User: Which surface does the nanobody cover on this target, a DUF3622 domain-containing protein from Gammaproteobacteria?

The target sequence is MATSKKYNFKIKQDGATWSTKITRRVSSQRTVISKKQDGFASEAEAQAWGEKEIALFLENLSARNKRRSKPRTEN

The starting nanobody, numbered sequentially rather than by an antibody scheme, is QVQLVESGGGLVQTGGSLRLSCAASGRTSSVYLMGWFRQAPGKEREFVSSIFLLFGTTFYANSVKGRFTISRDNAKNTVYLQMNSLKAEDTAVYYCAALDLSSPPAVTSMSYAYWGQGTQVTVSS

Backbone model:
Amino acid sequence: MATSKKYNFKIKQDGATWSTKITRRVSSQRTVISKKQDGFASEAEAQAWGEKEIALFLENLSARNKRRSKPRTEN
Amino acid sequence: QVQLVESGGGLVQTGGSLRLSCAASGRTSSVYLMGWFRQAPGKEREFVSSIFLLFGTTFYANSVKGRFTISRDNAKNTVYLQMNSLKAEDTAVYYCAALDLSSPPAVTSMSYAYWGQGTQVTVSS
Repeated sequence: MATSKKYNFKIKQDGATWSTKITRRVSSQRTVISKKQDGFASEAEAQAWGEKEIALFLENLSARNKRRSKPRTEN
Repeated sequence: QVQLVESGGGLVQTGGSLRLSCAASGRTSSVYLMGWFRQAPGKEREFVSSIFLLFGTTFYANSVKGRFTISRDNAKNTVYLQMNSLKAEDTAVYYCAALDLSSPPAVTSMSYAYWGQGTQVTVSS
């Protein structure tokens, strides 16, 4: 199963600049905007921001899960 | 701290092919973006190609689209640049670059935190 189906991003060109929206699926029928950033000078910068934000989220989630599920002794 | 080492440069005739490699070492687990830049004598360094390591999304400069392919082997912490149909204007020093998650977000431009020393590519007729 894909681990990032809940979080995605979309980029859009608006005139001379680009924007990125991070979206989060909150139910089977509903998606909300989690973060937005406007004013990127290029498509690549807008893409990079989206990729980094999701990678940071996944890194933080993984670190938190390790602390929660790490046993005091080996299983 | 991430160290990048390029290899695979050399002399090749027009129409030929070369494959560049960039091996990353050190604290590589937080590297999320790797790419290639090049600089010809008397010119500014220019973007060639990049690959995002999480989703595998790739970008190319217009001048190399259809001729160059970037790829990765995450198990080896290595990215590759396959360069086909080489032209005289591809002659340059090629630099590998990387960005990790601990760097501040780039808000106006992509700023790579780590750079290799470069490998020379020379295309002759």

Advisor: The site spans a helix, from E43 to E59, and a neighbouring loop and strand, from K5 to F9. It mixes charged and polar side chains with nonpolar ones. All structures and binding effects here are computed, and none is measured.

User: The first step makes S30D in CDR1, with L54Q and F59H in CDR2. What happens?

Advisor: The starting design has no reliable placement, so the old residues have no contacts to assign. The variant scores below it and is just as uncertain in position, leaving no structural explanation. The start remains the working design.

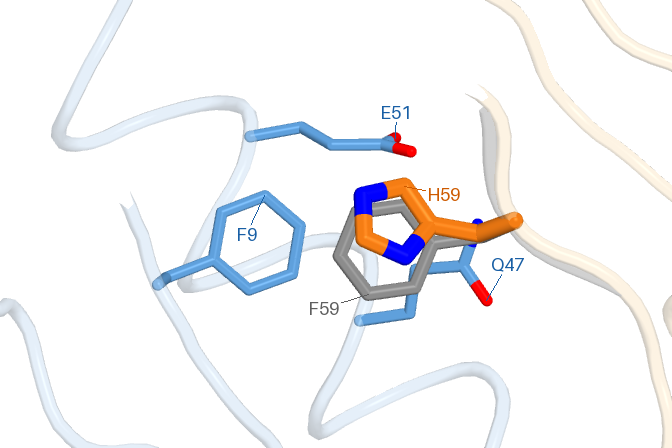
F59H near target F9, Q47 and E51, with the old binder laid onto the new pose, the old side chain gray, the new one orange and target residues blue. The close-ups each come from a single predicted structure, whose polar contacts are dashed; the text follows the consensus of the predictions, so the two can differ.

User: What about S30R and F55Q, on that same unplaced start?

Advisor: This pair scores above it and becomes the working design. A pose emerges in which R30 forms a salt bridge with target E59 and Q55 rests against target E51. Pairing opposite charges plausibly helps locate the binder, though the two substitutions share the credit.

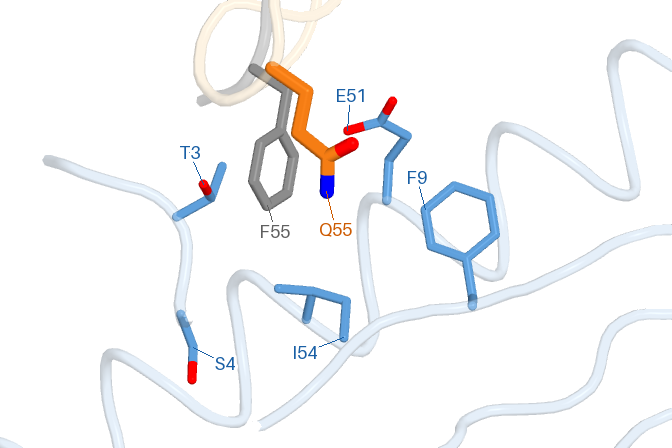
F55Q with target T3, S4, F9, E51 and I54.

User: Next come Y32I, Q55I and P105R. Y32 lies against target K52, Q55 against E51, and P105, in CDR3, against A48, W49 and K52.

Advisor: The result is expected to be a much weaker binder and is dropped. It has no dependable pose. Removing two rings from beside K52 and bringing a positive charge near that lysine could each hurt, but their effects cannot be separated from that of Q55I.

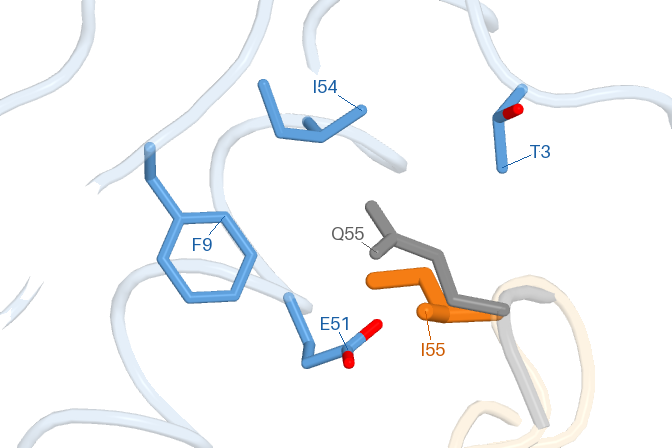
Q55I near target T3, F9, E51 and I54, with the variant laid onto the earlier design's pose.

User: T57 in CDR2 leans on target Q47. How does T57S compare?

Advisor: It scores about level, so T57 stays. Serine hydrogen-bonds to target Q47 and E51, and R30 adds packing against E59. Both residues carry a hydroxyl, and the new bonds may simply offset the lost methyl group.

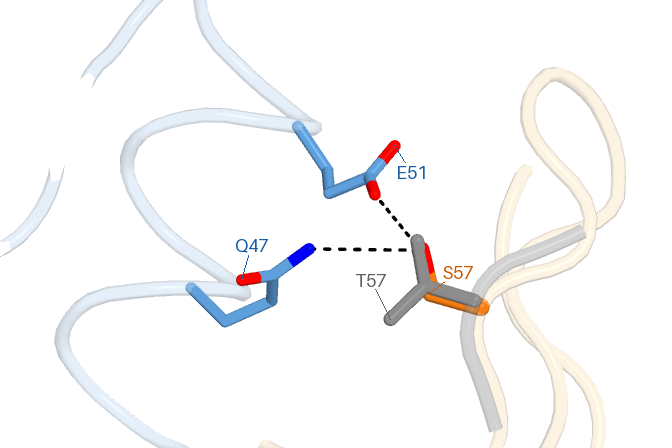
T57S with target Q47 and E51.

User: R30 has its salt bridge to target E59. What does R30K do?

Advisor: It scores far below the working design, which keeps arginine. With lysine, the binder has no settled position. This lone substitution suggests that positive charge is not enough: arginine's longer reach and flat guanidinium group probably suit the carboxylate better.

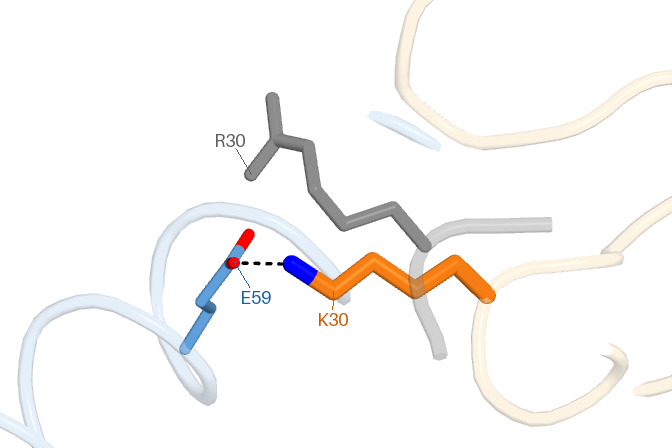
R30K with target E59.

User: And F52L, L101F and P104G? F52 covers target Q47, A48 and E51. In CDR3, L101 lies on K52, A55 and L56, with a backbone hydrogen bond to K52, while P104 grazes K52.

Advisor: Much weaker binding is predicted, and none is kept. The pose again becomes unreliable. Reshaping two side chains that fit the helix while loosening CDR3 with glycine may spoil the fit, though no single cause is isolated.

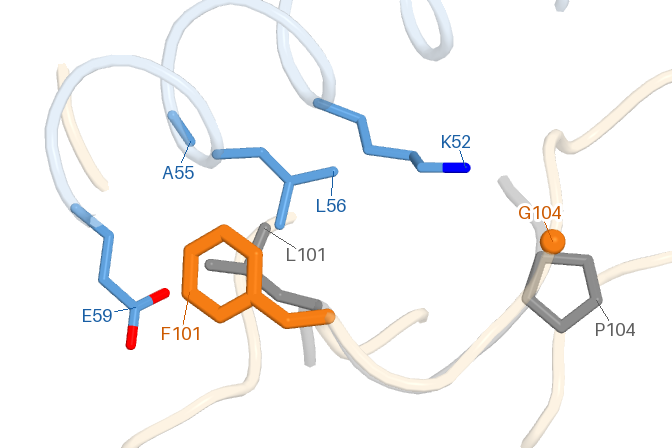
L101F and P104G with target K52, A55, L56 and E59.

User: L54 sits against target I54 and L58. How does L54Y fare?

Advisor: It scores far above the working design and replaces it. The tyrosine contacts target K5, N8 and I54 and hydrogen-bonds to the backbone of Y7, while its own backbone bonds to K5 and E51. Q55 gains hydrogen bonds to Q47 and the F9 backbone, and R30 adds packing on E59. Some packing is lost: Q55 on E51, F59 on Q47 and P105 on K52. A ring tipped with a hydroxyl seems able to link the target's helix and strand as leucine cannot.

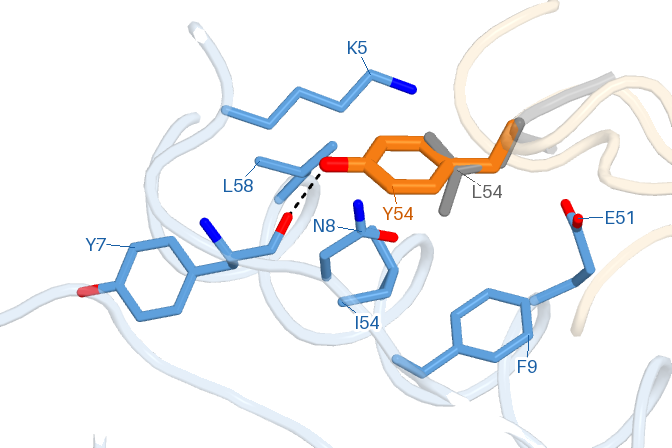
L54Y with target K5, Y7, N8, F9, E51, I54 and L58, the old binder laid onto the new pose.

User: The next step is R27K, S29R and L53I. R27 forms a salt bridge with target E59, S29 has no lasting contact, and L53 only brushes E51.

Advisor: The score is essentially unchanged, and so is the working design. Neither K27 nor R29 holds on to the target, I53 still brushes E51, and F59 picks up target E43. The R27 bridge appears dispensable, perhaps because R30 already engages E59.

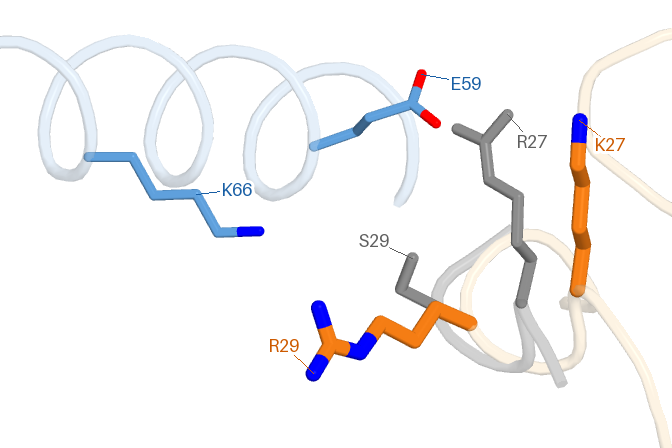
R27K and S29R with target E59 and K66.

User: What of L33G, L53F and T108G? Of these, only L53 reaches the target, with that light touch on E51.

Advisor: This variant is expected to be a stronger binder, and all three substitutions carry forward. The glycines make no steady contact and F53 only skims E51, but F59 now lies against target E43 and Q47. The contacts at the substituted positions do not explain the gain, which may come indirectly from loop shape.

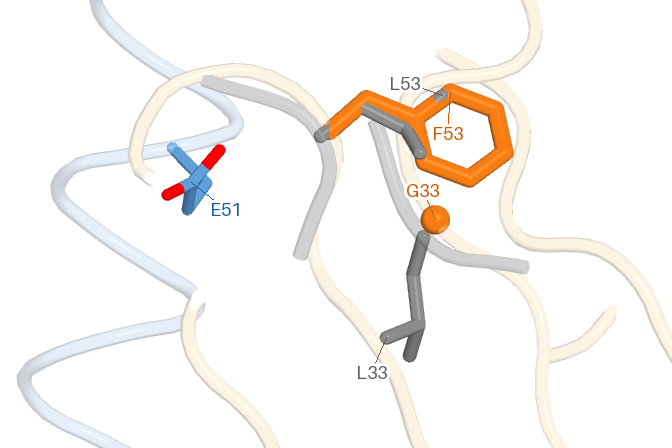
L53F and L33G with target E51.

User: S103 bonds through its backbone to target K52, which P104 grazes. What follows from S103F and P104E?

Advisor: The variant scores on a par with the working design and is not adopted. F103 keeps the bond, which needs no particular side chain. E104 stays marginal to K52 and forms no salt bridge despite its opposite charge.

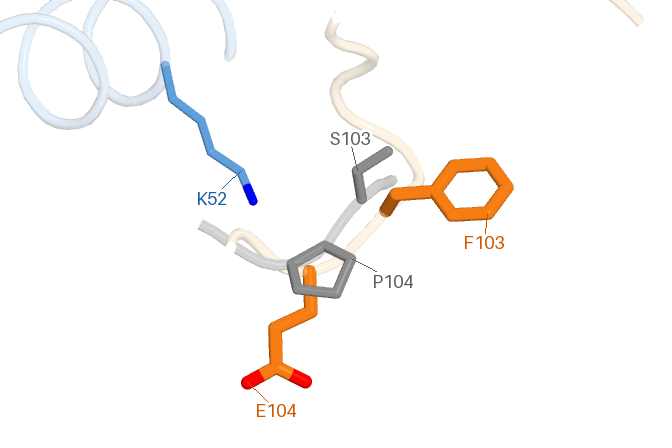
S103F and P104E with target K52.

User: Y32 now rests on target E51 and K52. Does Y32N change anything?

Advisor: It scores far below, so tyrosine stays. No trustworthy pose remains. The ring probably offers a broad surface to the carbon stems of those charged residues, which asparagine is too small to supply. The earlier variant containing Y32I fits that reading.

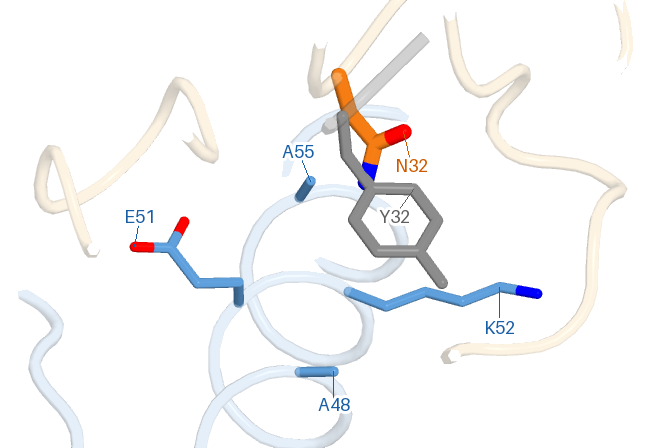
Y32N with target A48, E51, K52 and A55.

User: Now take Y54L with Q55F. Y54 has its hydrogen bonds and touches target K5, Y7, N8, I54 and L58. Q55 bonds to N8, Q47 and the F9 backbone, packs against F9, and bonds through its own backbone to E51.

Advisor: Restoring these starting residues gives what is expected to be a far weaker binder, and the pair is set aside. L54 touches only target I54, while F55 lies on F9 and I54. Both positions lose all their hydrogen bonds, suggesting that nonpolar contact alone serves this patch poorly.

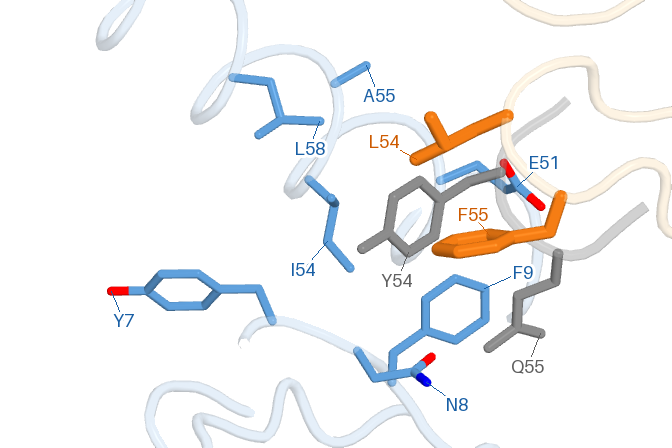
Y54L and Q55F with target Y7, N8, F9, E51, I54, A55 and L58.

User: How about F52N, F59R and S103Y? F52 covers target Q47, A48 and E51, F59 covers E43, A44 and Q47, and S103 has its backbone bond to K52.

Advisor: Together they score far below the working design and are discarded. N52 hardly reaches E51, R59 forms a salt bridge with it, and Y103 keeps the backbone bond. Y32 shifts from E51 to A55, and Y54 loses its N8 contact and E51 bond. The new bridge apparently cannot make up for losing two aromatic rings from the helix.

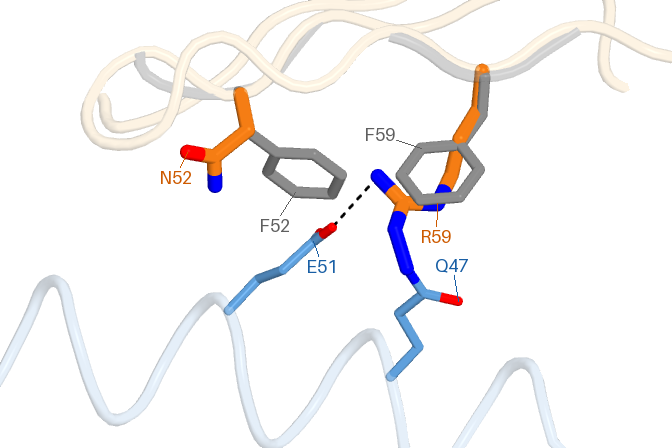
F59R and F52N with target Q47 and E51, the old binder laid onto the new pose.

User: G56 makes only a glancing contact with target E51. What does G56A bring?

Advisor: There is no clear change in score, and glycine is retained. Alanine is equally peripheral, while binder M110 gains contact with target A48. There seems to be room for a methyl group but little for it to do.

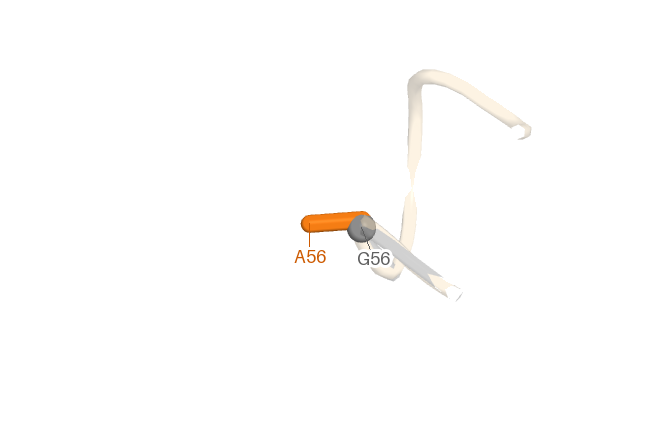
G56A, with no target residue close enough to be drawn.

User: Another step pairs Q55F with P104Q. Q55 has its bonds to target N8, Q47, F9 and E51, and P104 sits at the edge of K52.

Advisor: The prediction is a much weaker binder, so the working design stands. F55 contacts K5, N8 and F9 and keeps the backbone bond to E51, but the side-chain hydrogen bonds vanish, and Y54 loses contact with N8. Q104 remains marginal. Since position 104 tolerated glutamate in another variant, losing the Q55 amide is the likelier cause.

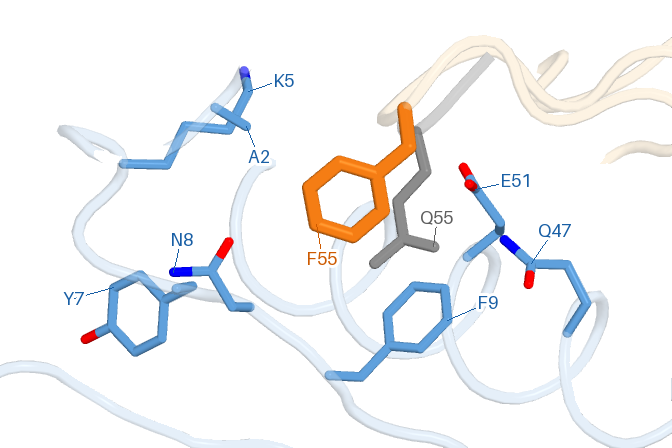
Q55F with target A2, K5, Y7, N8, F9, Q47 and E51.

User: And Y54H with P104D? Y54 spans the target's loop, strand and helix, while P104 just reaches K52.

Advisor: This scores below the working design and is not carried forward. H54 bonds to the Y7 backbone and N8, keeps its backbone bond to E51 and lies on F9 and I54, but no longer reaches K5 or L58. D104 has no stable contact, and S103 loses its bond to K52, although F53 gains a backbone bond to E51 and M110 meets A48. The smaller ring may replace tyrosine only partly, but the CDR3 substitution could also be responsible.

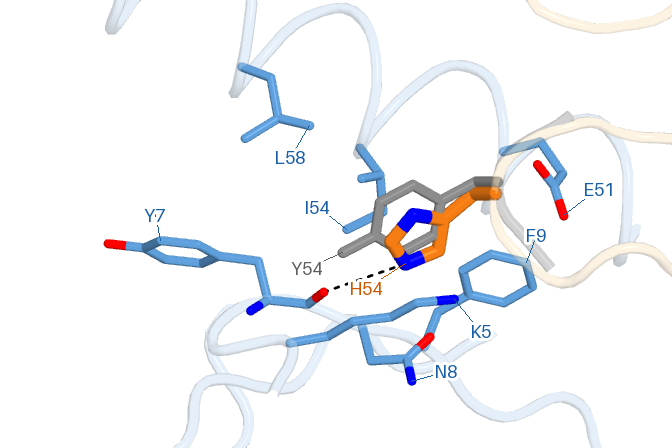
Y54H with target K5, Y7, N8, F9, E51, I54 and L58.

User: Which design comes out best overall?

Advisor: It is the one carrying S30R, L33G, L53F, L54Y, F55Q and T108G, which scores far above the start and has a confidently predicted interface.

Its sequence is QVQLVESGGGLVQTGGSLRLSCAASGRTSRVYGMGWFRQAPGKEREFVSSIFFYQGTTFYANSVKGRFTISRDNAKNTVYLQMNSLKAEDTAVYYCAALDLSSPPAVGSMSYAYWGQGTQVTVSS

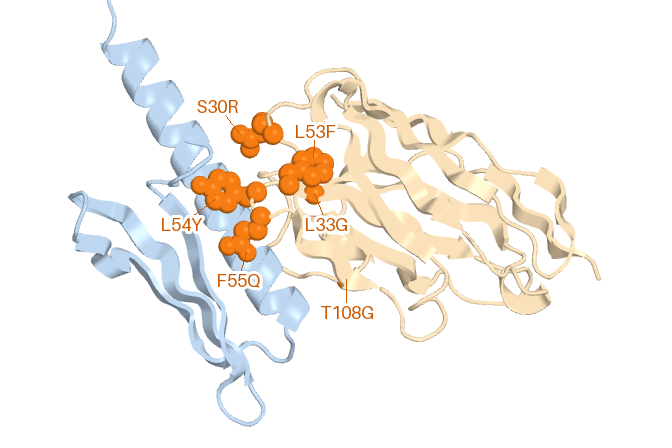
The final complex, with the target pale blue, the binder pale orange and side chains that differ from the start as orange spheres.

User: So what does this target want from a binder?

Advisor: The predictions favor a CDR2 that links helix and strand through packing and hydrogen bonds. Tyrosine suits position 54, reaching the target's Y7 backbone, and glutamine suits 55, bonding to target N8, Q47 and F9. In CDR1, they favor arginine at 30 against target E59 and tyrosine at 32 over E51 and K52, each supported by a single substitution.

Along the helix, the model places binder F52 on Q47, A48 and E51, F59 near E43 and A44, and L101 on K52, A55 and L56. These ring and nonpolar side chains look worth keeping, though they were changed only in combinations. Binder T57 bonds to Q47, the S103 backbone bonds to K52, and V107 rests on E45. Positions 27, 29, 56, 57 and 103 appear more forgiving.

The predictions argue against lysine at 30, a small side chain at 32, purely nonpolar residues at 54 and 55, and giving up aromatic cover of the helix for a new salt bridge.